A lone cysteine sits in the proline-rich loop that begins the target, a PRC-barrel domain-containing protein from Actinomycetes, of which this sequence may be a single domain. The binder is a 69-residue minibinder with two main helices. All structures and outcomes here come from computational prediction, and real binding may differ.

Target sequence: MPRPCRQGPPPGTDIVGYKVEATDGSIGKISKHSEEVGASYVVVDTGVWIFGKHVLLPAGTIKMIDLVEEKVYVDRTKDQIKDAPEFDESEHSGEPSYLEQFARYYNQPHM

Starting binder: PSPEDMTIKELSSRLFIMGILAENYYRNNIAAPGGASPSAIRQYEYMRAEYERYARVWLEKKRREAQQQ

Predicted starting complex, target first:
Amino acid sequence: MPRPCRQGPPPGTDIVGYKVEATDGSIGKISKHSEEVGASYVVVDTGVWIFGKHVLLPAGTIKMIDLVEEKVYVDRTKDQIKDAPEFDESEHSGEPSYLEQFARYYNQPHM
Amino acid sequence: PSPEDMTIKELSSRLFIMGILAENYYRNNIAAPGGASPSAIRQYEYMRAEYERYARVWLEKKRREAQQQ
């Protein structure tokens, strides 16, 4: 019965504000995402979990977007996300070194 | 709506979601153990083609923006 899904996401759909669910609990909500095609990450406002902090997640960790419940599910645990290189709000501070560390962390096998 | 009628920002948001949906479809239906069915391959190819169609328009708009600066 499967056939091509001819509908993309509805016009104006934006996942900013969606809740982010790790495999073992909620970690916050999406505050923004990459705008350049080919750069694929979201910024998550962790709220009270890691108070005052934002974290970056590669879009590749997203295993499901639930447009009805407005949730995004990722395939990492809270500890894995907490252990990632800390996102500095000066993400464009003239150095791609954070993005290299970030990519290295999430591209390694966890085991 | 046609991708030609969308702004760069609208295209970026749509492409971001389309890319995630396509990647997840690939992982769940193409790269899964046991191989991909022909219908799964057709669906993935359609999703990729749509992504590329929108991405091409985004790229054209970005080129024109850069030339004006």
């Amino acid at each position: 019965m499967p056939r091509p899904c001819r509908q993309g996401p509805p016009p104006g759909t934006d996942i900013v504000g969606y809740k982010v669910e790790a495999t073992d609990g909620s970690i916050g909500k999406i505050s923004k995402h990459s705008e350049e095609v080919g750069a694929s990450y979201v910024v998550v406002d962790t709220g009270v979990w890691i108070f005052g902090k934002h974290v970056l997640l590669p879009a590749g960790t997203i295993k499901m977007i639930d447009l009805v419940e407005e949730k995004v599910y990722v395939d990492r645990t809270k500890d894995q996300i907490k252990d990632a290189p800390e996102f500095d709000e000066s993400e464009h501070s003239g150095e791609p070194s954070y993005l290299e560390q970030f990519a290295r962390y999430y591209n390694q096998p966890h085991m | 709506p046609s991708p030609e009628d969308m702004t760069i920002k609208e295209l970026s948001s749509r492409l971001f979601i389309m890319g995630i949906l396509a990647e997840n479809y690939y992982r769940n239906n193409i790269a899964a153990p046991g191989g991909a069915s022909p219908s799964a391959i057709r669906q993935y190819e359609y999703m990729r083609a749509e992504y590329e169609r929108y991405a091409r328009v985004w790229l054209e708009k970005k080129r024109r923006e850069a030339q004006q600066q």

Each variant is compared with the parent sequence, the best design up to that point. At the outset, the model cannot place the binder on the target with confidence.

Making Leu15→Glu, Ile17→Val and Gln43→Glu together is predicted to be a wash. The swaps add an acid to each helix and shorten a hydrophobic side chain in the first. The binder still has no reliable placement, so the tie says little about any one position, and the parent stays.

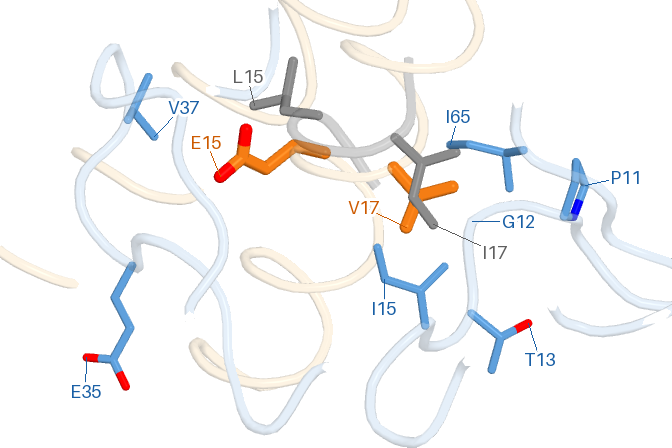
Binder swaps Ile17→Val and Leu15→Glu near target Pro11, Thr13, Ile15 and Val37, with old side chains gray, new ones orange and target residues blue. Here and below, any dashes link polar atoms that lie close in one sampled model; some don't hold up in repeat predictions, and the text doesn't count them.

Within the binder, the combination of Arg14→Lys, Ser39→Gly and Gln43→Met decreases predicted affinity. Lysine keeps the positive charge in the first helix, while the second loses two polar side chains. Glycine can loosen a helix, but without a dependable complex no single swap can be blamed.

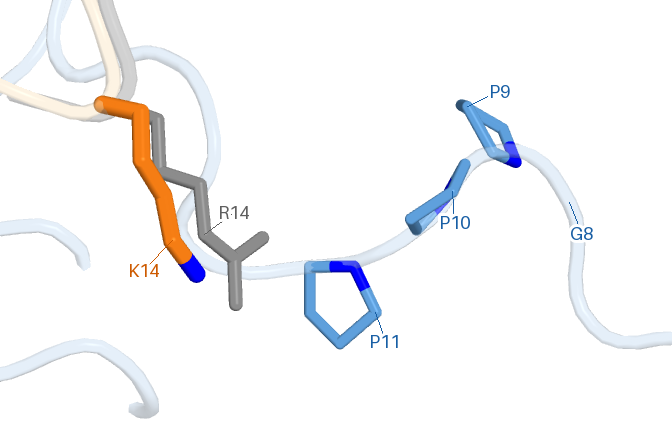
Arg14→Lys with target Gly8, Pro9, Pro10 and Pro11.

From what the model says, Ser12→Phe likely diminishes binding. A small hydroxyl side chain in the first helix gives way to an aromatic ring. Neither form docks convincingly, so a dislike of bulk here is only an inference, and serine is kept.

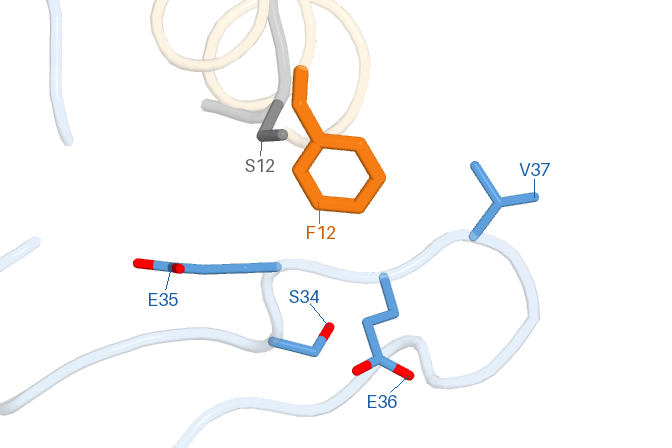
Ser12→Phe with target Ser34, Glu35, Glu36 and Val37.

The variant carrying Phe16→Leu, Asn24→Trp and Gln43→His is predicted to be the weaker binder. It removes one ring from the first helix, adds a larger one two turns along, and puts histidine in the second. Its position on the target is unresolved, and the three effects cannot be separated.

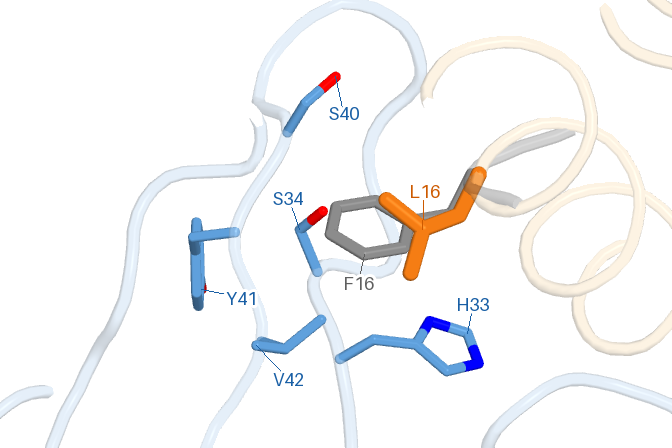
Phe16→Leu, with the old binder laid onto the new pose, beside target His33, Ser40, Tyr41 and Val42.

The Ser13→Ile variant seems, in the model, to bind less strongly than the parent sequence. Isoleucine is larger than serine, branches close to the backbone and has no hydroxyl to form a hydrogen bond. Any of these might matter, though there are no trustworthy contacts to consult.

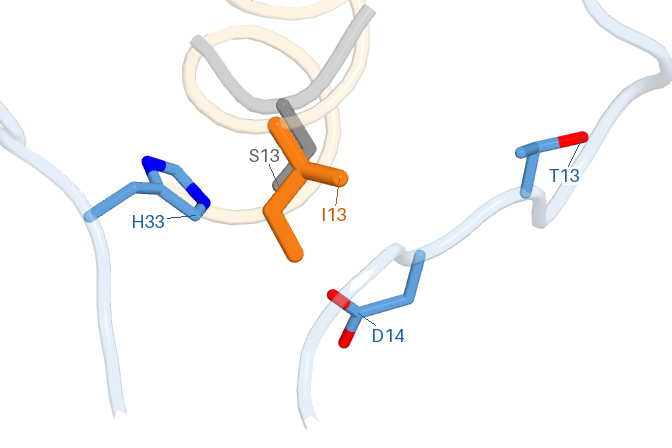
Ser13→Ile with target Thr13, Asp14 and His33.

Combining Ser12→Met, Arg27→Thr and Trp58→His is a predicted setback. This variant, too, has no settled placement. Enlarging binder position 12 again accompanies a loss, but removing a positive charge or the broad tryptophan ring in the second helix could equally be responsible.

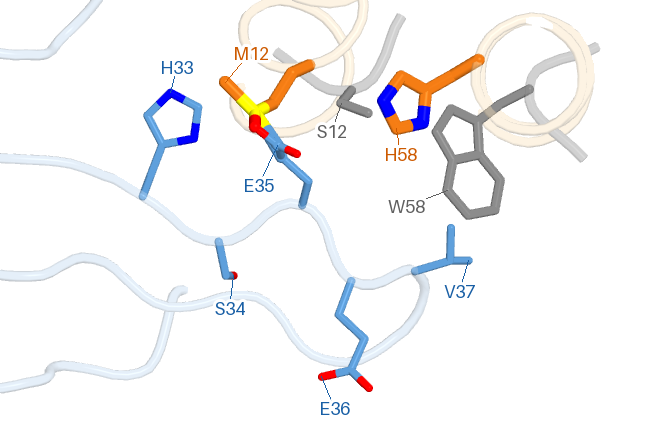
Ser12→Met and Trp58→His with target His33, Glu35, Glu36 and Val37.

In the second helix, Tyr44→Leu leaves computed affinity essentially unaltered. The leucine makes no consistent contact with the target, which probably explains why replacing the ring matters so little. The parent keeps its tyrosine.

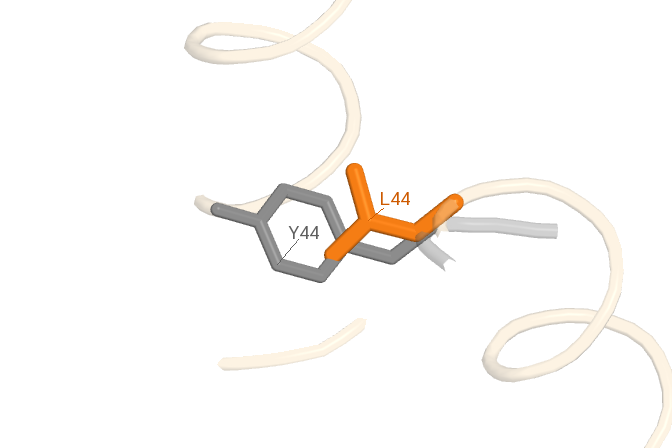
Tyr44→Leu, with no target residue close enough to draw.

According to the model, Asn24→Gly likely weakens binding. The swap removes an amide that can donate and accept hydrogen bonds, and it makes the first helix more flexible. With both complexes uncertain, the cause remains open, and the starting sequence is still the parent.

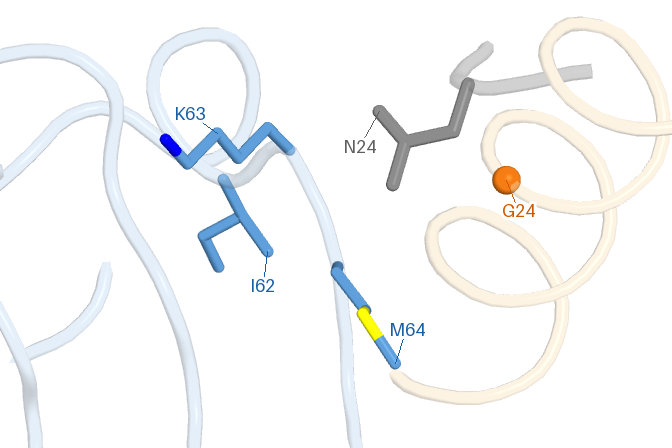
Asn24→Gly with target Ile62, Lys63 and Met64.

The Arg14→Gly variant is predicted to be the stronger binder, and it becomes the parent sequence. The model now places the binder with confidence, with Gly14 just grazing target Gly12 and Thr13. So faint a contact is unlikely to supply the gain itself. More plausibly, removing a long, charged side chain lets the first helix settle against the target's N-terminal loop. The earlier lysine would have made little such room.

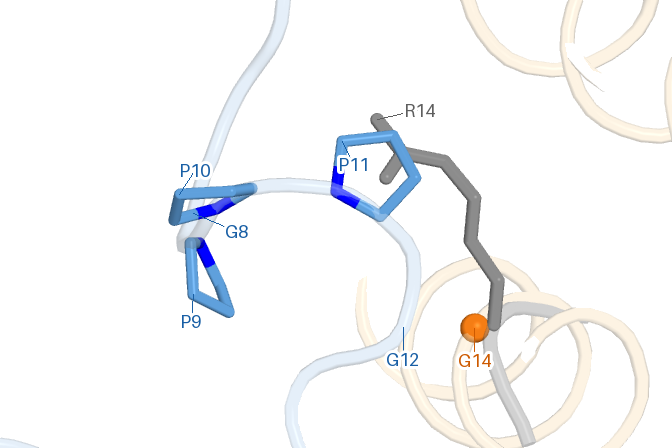
Arg14→Gly with the target loop from Gly8 to Gly12.

The Asn24→Ile variant appears to bind about as strongly as the parent in the prediction. The asparagine hydrogen-bonds to the backbone of target Ile62 and Lys63, whereas isoleucine rests against those residues and Met64. Binder Arg27 gains a hydrogen bond to the Ile62 backbone, while binder Gln43 and Tyr46 lose touch with target Pro4 and Cys5, respectively. Gains and losses seem to cancel, and asparagine stays.

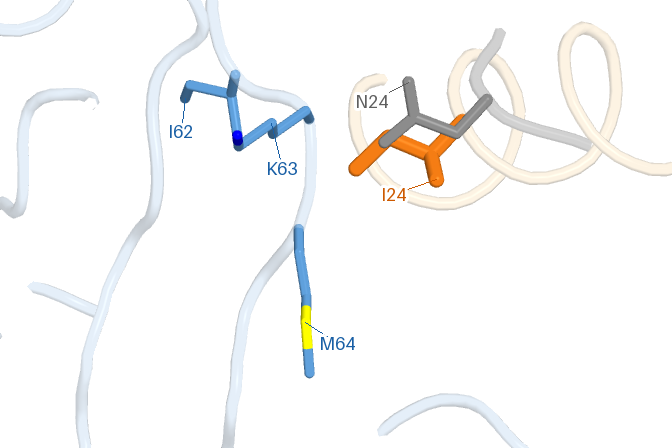
Asn24→Ile with target Ile62, Lys63 and Met64.

Ser13→Leu is a severe setback in the model. The serine lightly brushes target Gly12, Thr13, Asp14 and His33, and with leucine the binder no longer docks reliably. Taken with the isoleucine result, this suggests a tight, largely polar spot that cannot accommodate a bigger hydrophobic group.

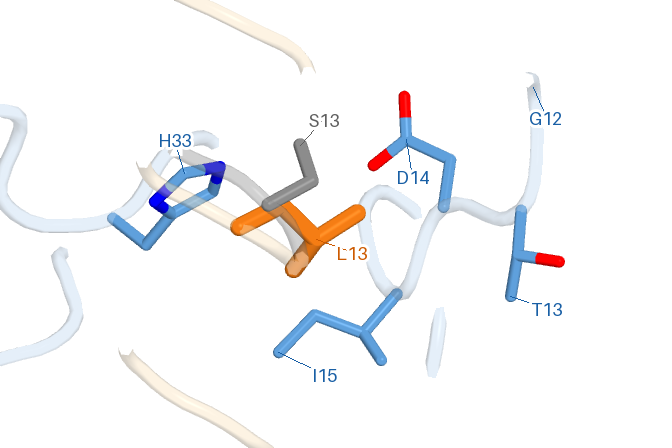
Ser13→Leu with target Gly12, Thr13, Asp14, Ile15 and His33.

Together, Met6→Lys, Leu15→Ile and Phe16→Leu increase predicted affinity, and all three pass into the parent. In the binder's N-terminal loop, lysine only skims target Pro11, against which methionine lay. Binder Ile15 fits against target Val37, which leucine scarcely reached. Binder Leu16 retains target His33 and Ser40 but gives up the phenylalanine's contacts with target Ile15, Tyr41, Val42 and Ala59. Binder Tyr46 also leaves target Pro4 and Cys5. Closer hydrophobic packing on Val37 may help, but this variant alone cannot assign credit.

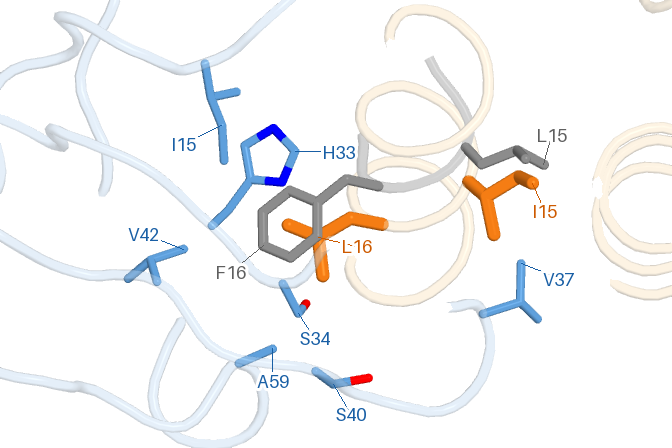
Phe16→Leu and Leu15→Ile with target Ile15, His33, Val37, Ser40 and Val42.

From the model's standpoint, Leu16→Phe likely diminishes binding sharply. Leucine sits against target His33 and Ser40, and restoring the ring leaves the binder without a credible placement. Since nothing else changes, leucine evidently suits this background, perhaps because it is smaller and more adaptable. It stays, even though it first appeared in an unsuccessful combination.

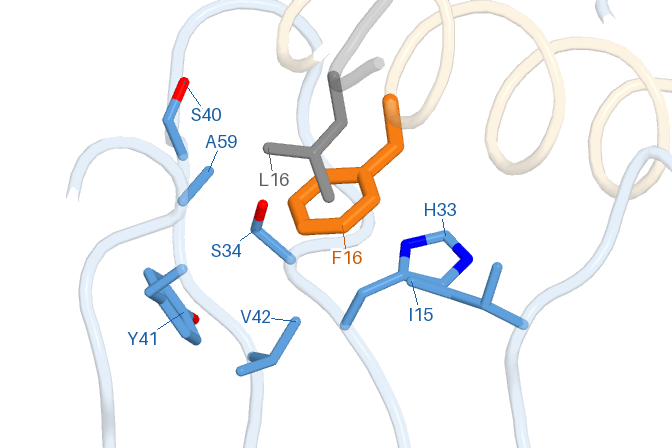
Leu16→Phe with target Ile15, His33, Ser40, Tyr41, Val42 and Ala59.

Built on the same parent, the Leu21→Phe variant is expected to be the stronger binder and is carried forward. Leucine at this first-helix position has no lasting contact, whereas phenylalanine reaches target Gln7, Gly8, Pro9 and Ile65. Binder Tyr46 regains target Pro4 and binder Met47 meets target Gln7, although binder Asn24 loses its hydrogen bond to the target's Lys63 backbone. The ring probably fills a gap between the N-terminal loop and the strand bearing Ile65, where proline and isoleucine offer good nonpolar partners.

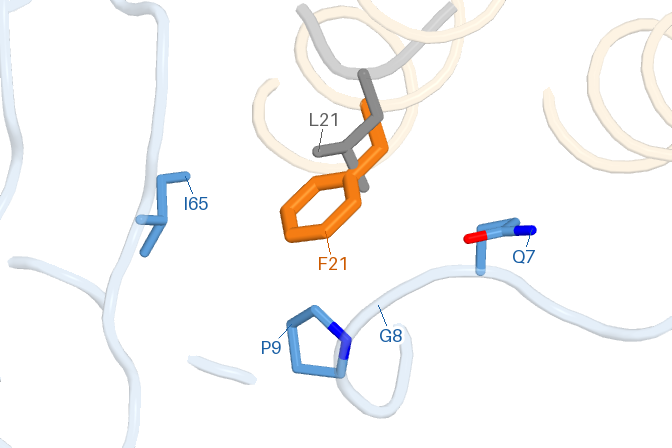
Leu21→Phe with target Gln7, Gly8, Pro9 and Ile65.

With Phe21 in place, the Leu16→Phe variant is modelled as binding far less strongly than the parent sequence. The ring keeps leucine's contacts with target His33 and Ser40 and adds target Ile15, Tyr41, Val42 and Ala59. Elsewhere, however, binder Phe21 and Met47 both lose target Gln7, and binder Gln43 loses target Pro4. The extra bulk may shift the binder away from the N-terminal loop, so that more contact locally gives a poorer fit overall. Leucine is retained.

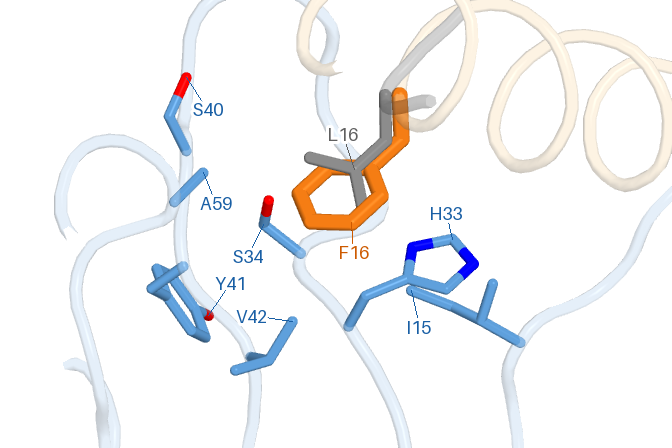
Leu16→Phe with target His33, Ser40, Tyr41 and Val42, along with Ile15 and Ala59.

Lys6→Met is a predicted improvement and is adopted. Lysine makes only glancing contact with target Gly12, while methionine lies against target Pro11, whose nonpolar ring plausibly suits an uncharged, flexible chain. This reversal suggests that the earlier triple swap succeeded in spite of its lysine.

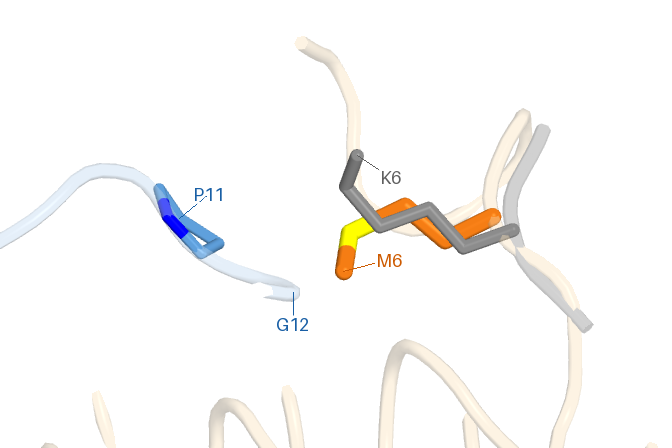
Lys6→Met with target Pro11 and Gly12.

That variant is the best design overall, with a confidently modelled interface and far better predicted binding than the start. It carries Arg14→Gly, Leu15→Ile, Phe16→Leu and Leu21→Phe.

Final binder: PSPEDMTIKELSSGILIMGIFAENYYRNNIAAPGGASPSAIRQYEYMRAEYERYARVWLEKKRREAQQQ

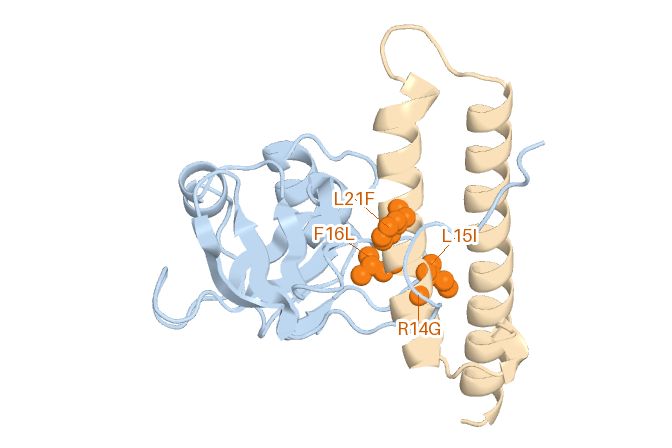
The whole final complex, with the target pale blue, the binder pale orange and side chains that differ from the start as orange spheres.

The predictions favor a binder that lays hydrophobic side chains along the target's N-terminal loop while leaving room for its first helix to approach. Binder Met6, Met18 and Tyr54 cover target Pro11, and binder Ile17 meets target Pro9, Thr13 and Ile15. An aromatic ring at binder position 21 spans the loop and target Ile65, beside binder Ile20 on target Ala59, Ile62 and Ile65. From the second helix, Arg42, Gln43, Tyr46 and Met47 line target Pro4, Cys5 and Gln7. Binder Ile15, Ala55 and Trp58 gather around target Val37, and leucine is the preferred size at position 16, against target His33 and Ser40.

Polar contacts complete the modelled interface. Binder Ser12, Ser13, Asn24 and Gln43 hydrogen-bond to the target backbone at Glu35, Thr13, Ile62 and Cys5, respectively, although isoleucine does about as well at position 24. Binder Glu50 forms a salt bridge with target Arg6, while binder Arg53 brings a like charge close to it, a possible liability. Many of these positions are never varied alone, so their roles rest on the structure only. The firmest predicted preferences are for glycine over arginine at binder position 14, serine over larger hydrophobic residues at 13 and, more tentatively, 12, and phenylalanine over leucine at 21, while avoiding lysine at 6 and phenylalanine at 16.